Biochemist: The target is an HTH LytTR-type domain-containing protein from Lactobacillaceae, and the binder is a nanobody.

Target sequence: MLVRFKFSELIKEPFIAIHASKRTTELTNLAETISQLVNEQVLIGYQTDRRKIIPLYQIIRVYTENKQVYCETTAAVYRIKQRIYQVKAILPTQLFIQLSSSEIVNFLQIKYFSLSKSGIYQVTLKNGKQTFTSRRYAQKIRKELLT

Starting nanobody: QVQLVESGGGLVQAGGSLRLSCAASGRTSSLNSVGWFRQAQGKEREFVATINLNYDIGYYTNSVKGRFTISRDDATNTVYLQMNSLKPEDTAIYYCAANVNPKKLLPSGAEQYNYWGQGTQVTVSS

Predicted structure:
């Protein structure tokens, strides 16, 4: 099955459409599977004392700061009660890349990598923020993605 | 097969800018990444930058980061290299190259690239 984007200023809310000659059970099962991935895989975050459901596709990164775990989204930064290793266990490995023991980034939120003088990578996100790999994770990234 | 045509090279003063274009034609649906290499006189060909065509993620060699930007236009099958703050050391023949192996996100070795353009000269005067 071919997957394509369609962009138009007439489209106000994004949606997924399956174009086919007829409805089939296989296409219905595919549509339900996509709906579950988009709507049911979430993290639970907190802003002040307010609980927030965070869909995985909204996540920019998950990181530690001052011994607490945070999730940055396009809308806000939320506190996460799980540890980084627990968050890593629930995140899809095809969509999230670990940069260090304290930071996981949504792969699609990366704008580019560049090699620093110290042999680690500087990672520039689509929102303009910059972060770095640890040396241990830089070697893994180089081996798996670059060479 | 795939053909790559570079354009946008030329002579520019140090501190100036140029934008290189790489237009791809042929069986472009098979391409995984498009990158830029350069070769200065008397030196080996070196990696400059590459972009993954599925994810729009770039990778840059250290000497050009912050000055060069790789991008693409899906509508025209064209990859651009915007080169700002040019230095005399950037003087080289710039080659566009395309990779078809989907297993490597951002290949940086010349041997990983299947198709090559003819090159365009960039000269940066002091």
């Amino acid at each position: 099955m071919l997957v394509r984007f369609k962009f138009s200023e007439l489209i106000k809310e994004p949606f997924i459409a399956i174009h086919a000659s007829k409805r089939t059970t296989e296409l219905t099962n595919l549509a339900e599977t996509i709906s579950q991935l988009v709507n049911e895989q979430v993290l639970i975050g907190y802003q002040t004392d307010r609980r927030k459901i965070i869909p995985l596709y909204q996540i920019i990164r998950v990181y530690t700061e001052n011994k607490q775990v945070y999730c940055e989204t396009t809308a806000a930064v939320y506190r996460i009660k799980q540890r980084i290793y627990q968050v890593k266990a629930i995140l899809p490995t095809q969509l999230f890349i670990q940069l260090s023991s304290s930071e996981i980034v949504n792969f699609l939120q990366i704008k580019y990598f560049s090699l620093s003088k110290s042999g680690i990578y500087q990672v520039t996100l689509k929102n303009g923020k910059q972060t770095f790999t640890s040396r241990r994770y830089a070697q893994k990234i180089r081996k798996e993605l670059l060479t | 097969q795939v053909q790559l045509v570079e354009s946008g090279g030329g002579l520019v003063q140090a501190g100036g800018s140029l934008r290189l274009s790489c237009a791809a034609s042929g069986r472009t649906s098979s391409l995984n990444s498009v990158g830029w290499f350069r070769q200065a006189q008397g030196k080996e060909r070196e990696f400059v930058a590459t972009i993954n065509l599925n994810y729009d993620i770039g990778y840059y060699t250290n000497s050009v980061k912050g000055r060069f930007t790789i991008s693409r236009d899906d509508a025209t099958n064209t990859v651009y290299l915007q080169m700002n703050s040019l230095k005399p050391e950037d003087t080289a023949i710039y080659y566009c190259a395309a990779n078809v192996n989907p297993k490597k996100l951002l290949p940086s070795g010349a041997e990983q690239y299947n198709y090559w353009g003819q090159g365009t000269q960039v000269t940066v005067s002091s």

How does this design sit on the target?

Structural biologist: Every structure and binding outcome here is a computational estimate, and none has been measured. Numbering runs sequentially along each chain, without an antibody scheme.

In the binder's CDR2, Tyr55 and Ile57 lie against target Phe107, while Ile57 and Tyr59 meet target Phe113. Binder Gly58 and framework Tyr60 form backbone hydrogen bonds with the strand carrying Phe113. In CDR3, Lys104, Leu105 and Leu106 hold the target's C-terminal end.

Biochemist: Say we engineer Ile57Tyr into the binder for the first trial. Gain, loss, or no real change in binding?

Structural biologist: A large predicted loss. Ile57 rests against target Phe107 and Phe113, and with tyrosine the nanobody cannot be placed reliably. The bigger ring may not fit beside the paired backbones. The starting design remains the parent sequence.

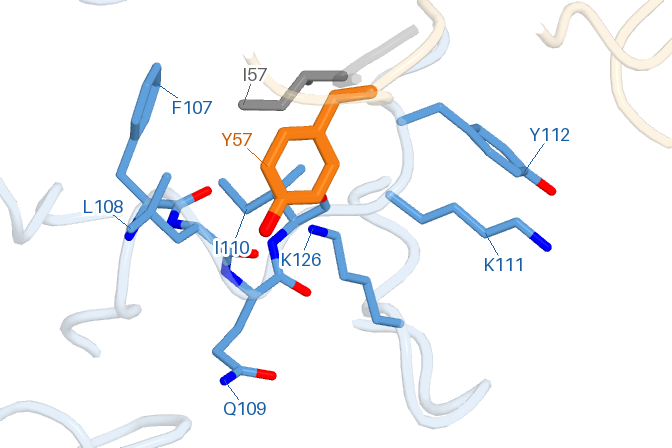
Ile57Tyr near target Phe107, Ile110 and Lys111, with the old side chain gray, the new one orange and target residues blue. Only one of the repeated predictions is pictured each time, with dashes for its possible hydrogen bonds; the description keeps to bonds found in a majority of the models.

Biochemist: Does Leu105Ile weaken the interaction with the target?

Structural biologist: No, the predicted interaction is essentially unaffected. Both isomers touch target Phe107 and Leu145 and bond to the Leu145 backbone, so the branching seems to matter little. Binder Lys104 loses a hydrogen bond to target Thr147 at no evident cost. Leucine stays.

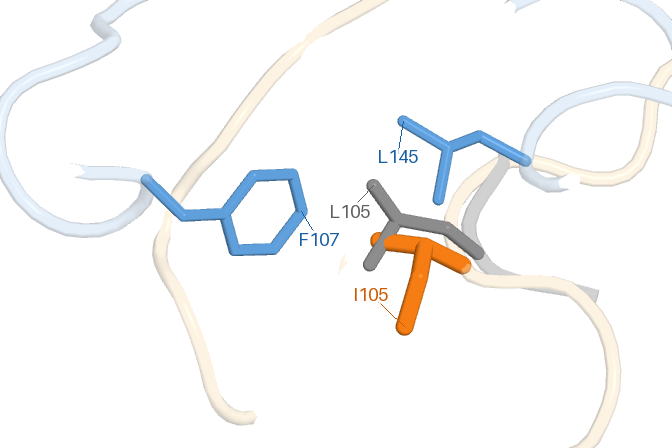
Leu105Ile beside target Phe107 and Leu145.

Biochemist: Does binding get worse or better with Leu105Trp?

Structural biologist: Worse, the prediction says. Leucine's fit against target Phe107 and Leu145 gives way to an uncertain binding arrangement. A broad, rigid indole may be hard to accommodate here, and the change is dropped.

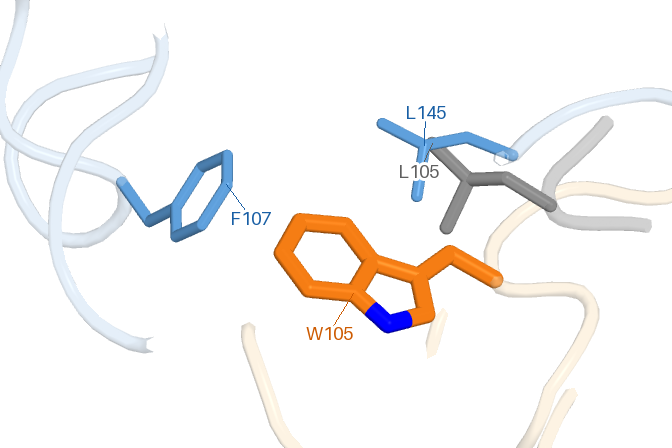
Leu105Trp beside target Phe107 and Leu145.

Biochemist: Suppose we put Tyr59Arg into CDR2. Gain, loss, or no real change?

Structural biologist: A heavy loss in predicted binding. Tyr59 spans target Phe113, Ser114, Tyr121 and Leu146, linking the strands to the terminal helix. Arginine yields no dependable complex, plausibly because it brings a charge to a largely nonpolar patch suited to a ring. Tyrosine is retained.

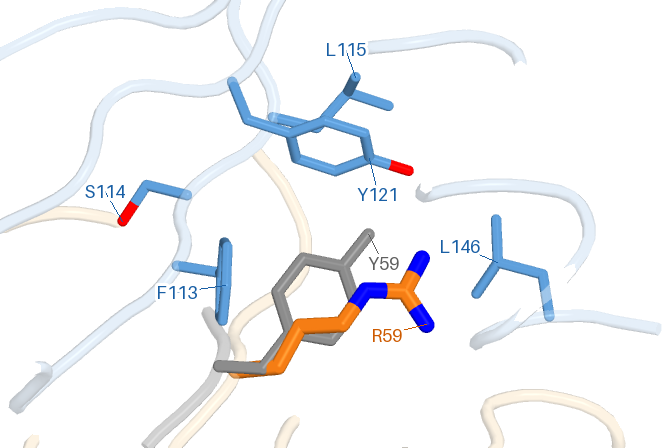
Tyr59Arg among target Phe113, Ser114, Tyr121 and Leu146.

Biochemist: Does Leu105Arg weaken the interaction?

Structural biologist: No, it is predicted to tighten. Arginine keeps leucine's contacts with target Phe107 and Leu145, backbone bond included, and also reaches target Gln94, touching it and hydrogen bonding to its backbone. Its hydrocarbon stem probably stands in for leucine while its tip finds a polar partner.

Nearby, binder Lys104 gains contact with target Leu145 but loses its bond to Thr147, and binder Ser108 gains a bond to the backbone of target Leu146. Leu105Arg joins the parent sequence.

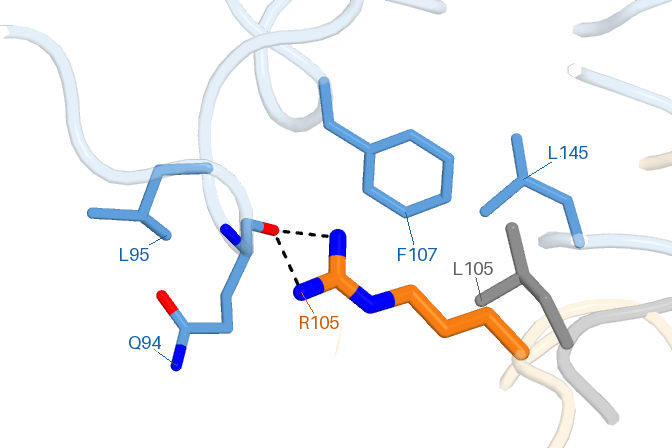
Leu105Arg with target Gln94, Leu95, Phe107 and Leu145.

Biochemist: Is binding worse or better with Ser108His in CDR3?

Structural biologist: Much worse, as modelled. Binder Ser108 bonds to the backbone of target Leu146 through both its own backbone and its hydroxyl. With histidine, no convincing placement emerges. The ring is probably too large for such a close approach, so serine remains.

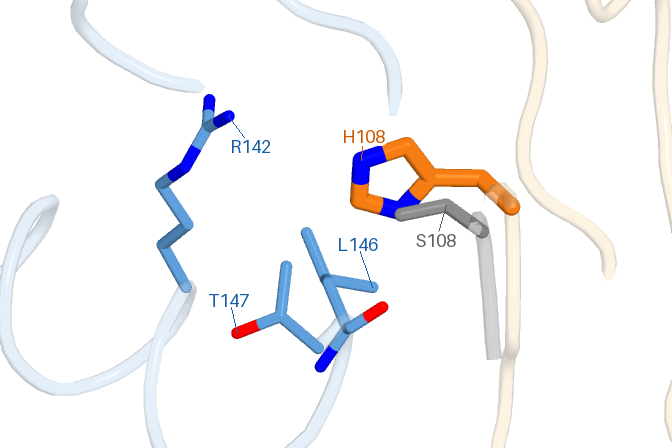
Ser108His near target Arg142, Leu146 and Thr147.

Biochemist: Say we try Ile57Tyr with Arg105 now present. Gain, loss, or neither?

Structural biologist: Again a large computed loss. In this parent sequence Ile57 touches target Phe107 and Ile110, and tyrosine leaves the docking unresolved. The altered CDR3 apparently cannot compensate, and isoleucine stays.

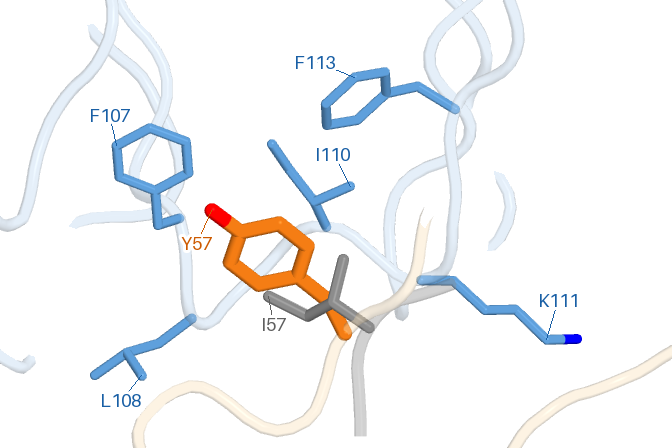
Ile57Tyr near target Phe107, Ile110 and Phe113.

Biochemist: Does Asn54Lys in CDR2 weaken the interaction?

Structural biologist: No, the modelled interaction tightens. Neither asparagine nor lysine makes a lasting contact with the target, so the contacts don't explain the gain. Asn54Lys is carried forward alongside Leu105Arg.

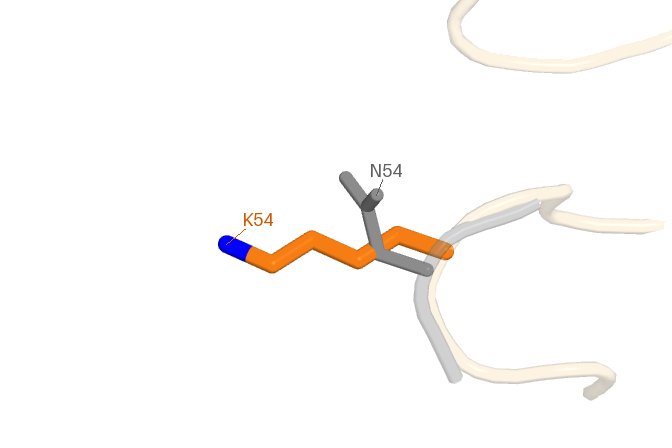
Asn54Lys, with no target residue close enough to be drawn.

Biochemist: Can you tell me whether the binder gets worse or better with Gln112Pro?

Structural biologist: Far worse in predicted binding. This CDR3 glutamine hydrogen bonds to the backbone of target Leu146, whereas the proline variant has no trustworthy position on the target. Proline cannot donate that bond and may also distort the loop. Glutamine is kept.

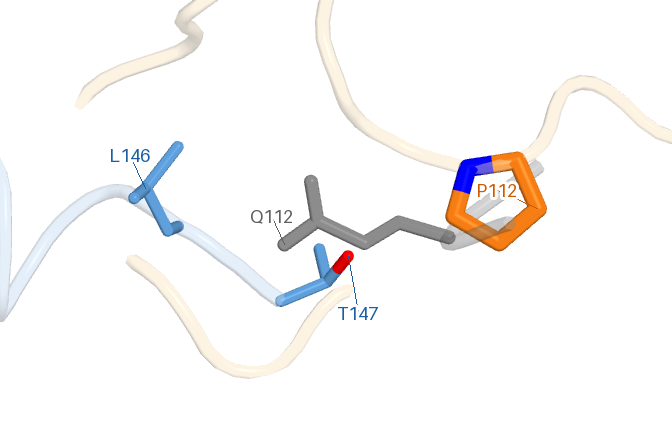
Gln112Pro near target Leu146 and Thr147.

Biochemist: Say we introduce Lys104Arg. Gain, loss, or no real change?

Structural biologist: A large predicted loss, although the charge is conserved. Lysine bonds to the backbone of target Lys143 and lies against Leu145 and Thr147. Arginine engages only target Thr147, touching it and bonding to its backbone.

Binder Arg105 also loses its backbone bond with target Leu145, and binder Gln112 its bond to target Leu146. That suggests the broader tip shifts the loop's hold on the helix end. Lysine stays.

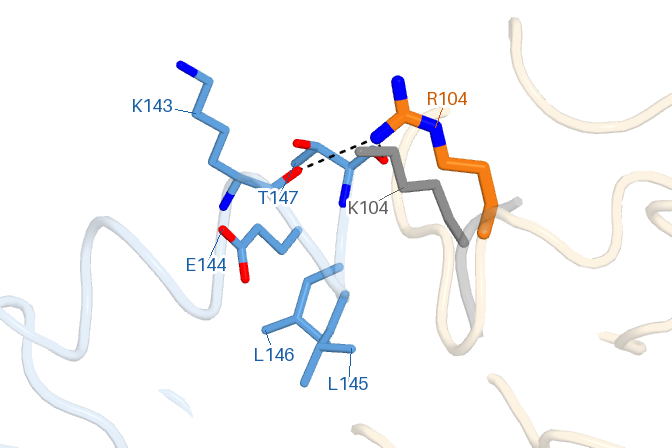
Lys104Arg beside target residues Lys143 through Thr147.

Biochemist: With both Lys54 and Arg105 in the binder, does Ile57Tyr weaken the interaction?

Structural biologist: Yes, it is predicted to weaken sharply. Here isoleucine nestles among target Phe107, Ile110 and Phe113, while tyrosine again gives no credible complex and is discarded. The same result across these backgrounds points to a local problem of fit.

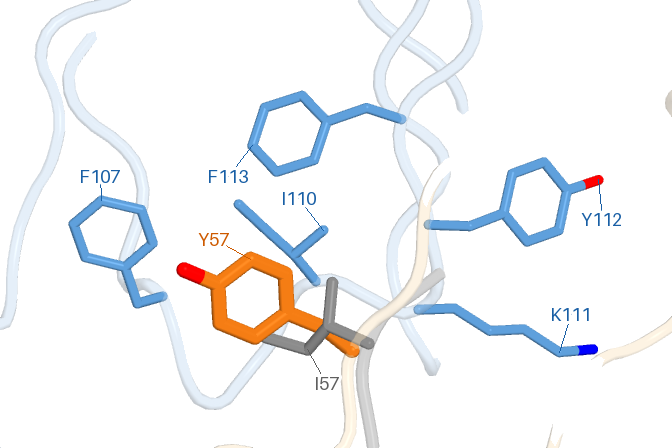
Ile57Tyr among target Phe107, Ile110, Tyr112 and Phe113.

Biochemist: Does binding get worse or better with Tyr55Phe?

Structural biologist: Most likely neither, according to the prediction. Either ring lies against target Phe107 and Leu108, suggesting that the hydroxyl adds little. Binder Ser108 loses its side-chain bond to target Leu146 without an obvious penalty. The parent sequence keeps tyrosine.

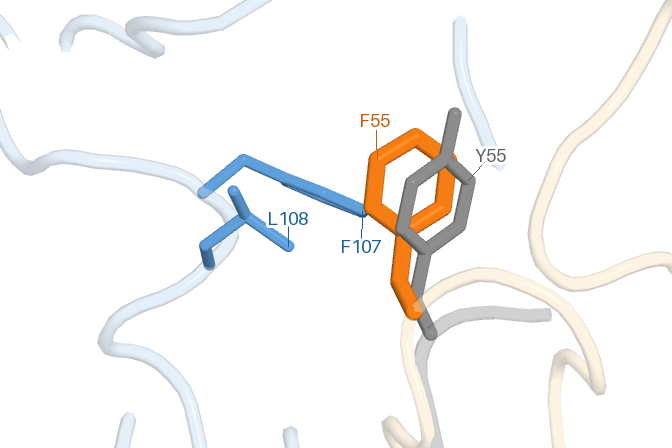
Tyr55Phe beside target Phe107 and Leu108.

Biochemist: Suppose we engineer Leu106Trp into CDR3. Gain, loss, or no real change?

Structural biologist: A predicted gain. Leucine touches target Phe113 and Leu146 and makes a backbone bond with Leu145. Tryptophan preserves all that and also presses against target Leu145, so the indole probably fills the nonpolar space between strand and helix more completely.

Binder Lys104 gains contact with target Leu146. The bond from binder Gly58 to target Lys111 disappears, as does the one from the binder's Ser108 side chain to target Leu146. Leu106Trp enters the parent sequence.

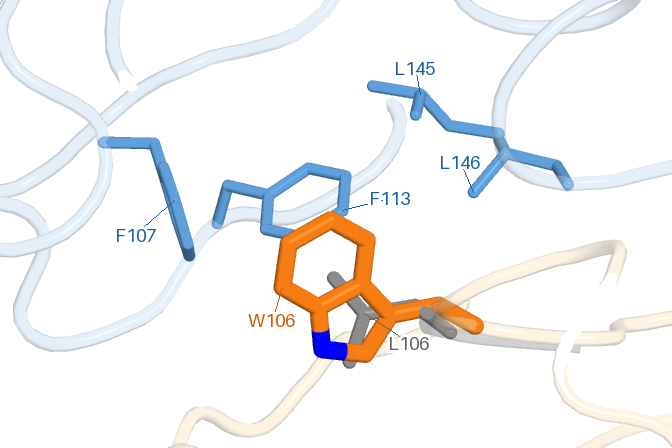
Leu106Trp among target Phe107, Phe113, Leu145 and Leu146.

Biochemist: Does the reversion Arg105Leu weaken the interaction?

Structural biologist: Yes, the computed interaction weakens. Leucine still meets target Phe107 and Leu145, but the bond to target Gln94 is gone. Binder Lys104 also loses contact with target Leu146, while binder Gln112 gains a bond to target Thr147. This supports the idea that arginine's reach is useful, and it stays.

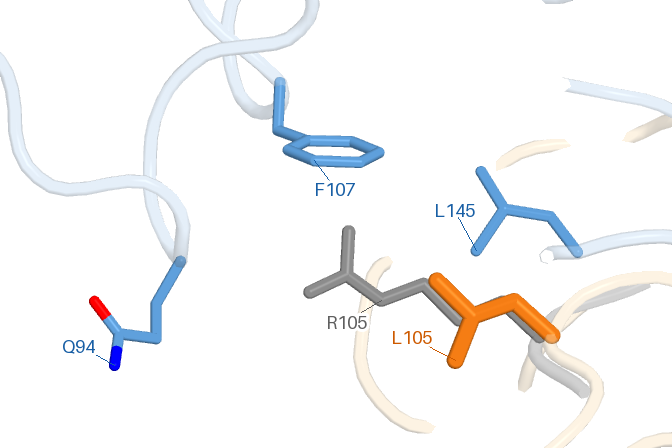
Arg105Leu with target Gln94, Phe107 and Leu145.

Biochemist: Is binding worse or better with Ile57Lys?

Structural biologist: It is expected to be far worse. Isoleucine contacts target Phe107 and Ile110, and the lysine variant finds no well-defined binding position. Taken with tyrosine, this suggests the site prefers a compact nonpolar side chain to a long charged or bulky one. Isoleucine remains.

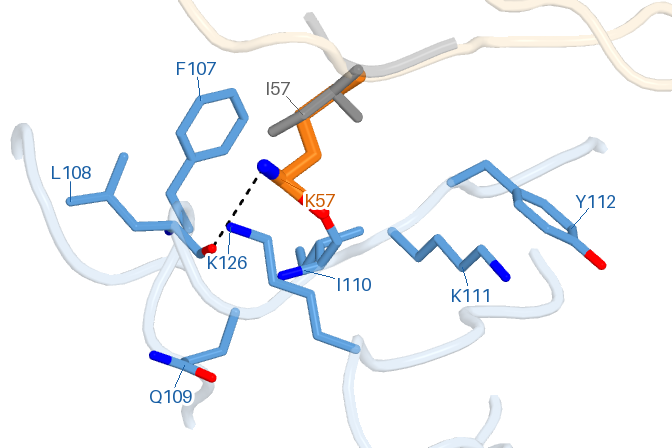
Ile57Lys near target Phe107, Ile110, Lys111 and Lys126.

Biochemist: Say we make Tyr59Thr. Gain, loss, or no real change?

Structural biologist: A large modelled loss. With threonine, the complex is too uncertain to describe. It is probably too short to bridge target Phe113, Ser114, Tyr121 and Leu146 as tyrosine does. Since the long arginine also fares badly, the ring itself seems important, and it is kept.

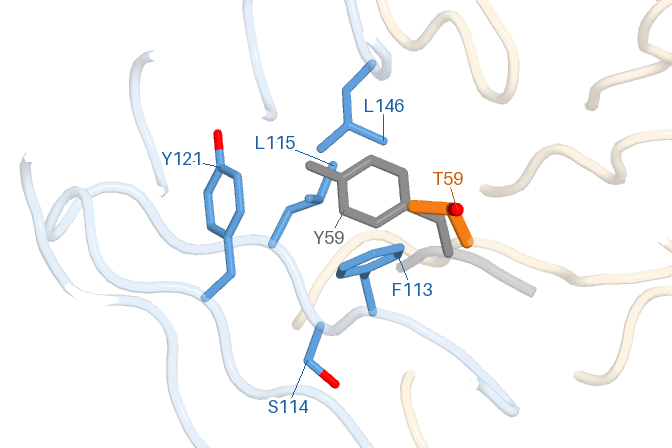
Tyr59Thr among target Phe113, Ser114, Tyr121 and Leu146.

Biochemist: Does Trp106Gln weaken the interaction?

Structural biologist: Yes, greatly, in the prediction. Glutamine keeps the contact with target Phe113 and the backbone bond with Leu145, but no longer lies against Leu145 or Leu146. Binder Ile57 regains target Phe113 and binder Gly58 its bond to target Lys111, yet these do not make up the difference. Hydrophobic coverage of the helix seems to matter more, so tryptophan stays.

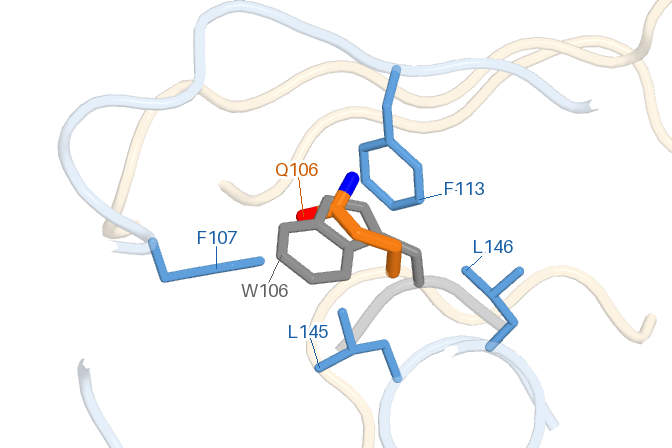
Trp106Gln among target Phe107, Phe113, Leu145 and Leu146.

Biochemist: Which design comes out best overall?

Structural biologist: Asn54Lys/Leu105Arg/Leu106Trp. It is predicted to bind far better than the starting design, and its interface is modelled with confidence.

Final sequence: QVQLVESGGGLVQAGGSLRLSCAASGRTSSLNSVGWFRQAQGKEREFVATINLKYDIGYYTNSVKGRFTISRDDATNTVYLQMNSLKPEDTAIYYCAANVNPKKRWPSGAEQYNYWGQGTQVTVSS

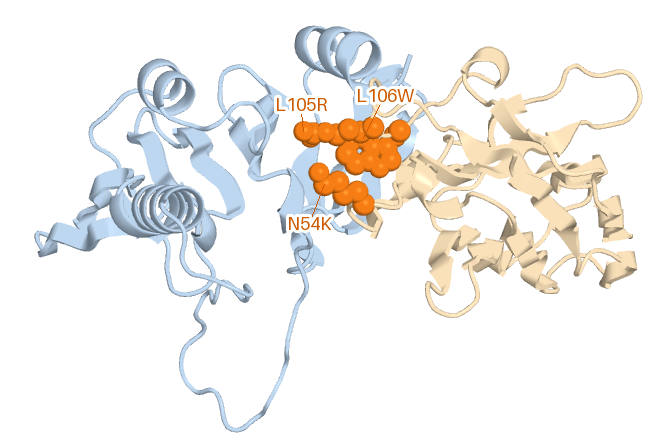
The whole final complex, with the target pale blue, the binder pale orange and the Asn54Lys/Leu105Arg/Leu106Trp side chains as orange spheres.

Biochemist: So what does this target want from a binder?

Structural biologist: The predictions favor covering the nonpolar surface formed by target Phe107, Phe113, Leu145 and Leu146, with hydrogen bonds to the exposed backbone around it.

On the CDR2 side, they favor an aromatic ring at binder position 55, compact isoleucine at 57 and tyrosine at 59, with Gly58 and Tyr60 pairing along the target's strand. Lysine is preferred at 54, for reasons that remain unclear.

In CDR3, they favor lysine at 104, arginine at 105 for its nonpolar stem and polar reach, and a large hydrophobic residue at 106, with tryptophan the best of those tried. Binder Ser108 and Gln112 add bonds to the end of the target's helix.

They argue against bulk or positive charge at binder position 57, losing the ring at 59, arginine at 104, tryptophan at 105, glutamine at 106, histidine at 108 and proline at 112. Each side chain has to suit its own site: arginine and tryptophan each improve predicted binding at one position and harm it just one residue earlier.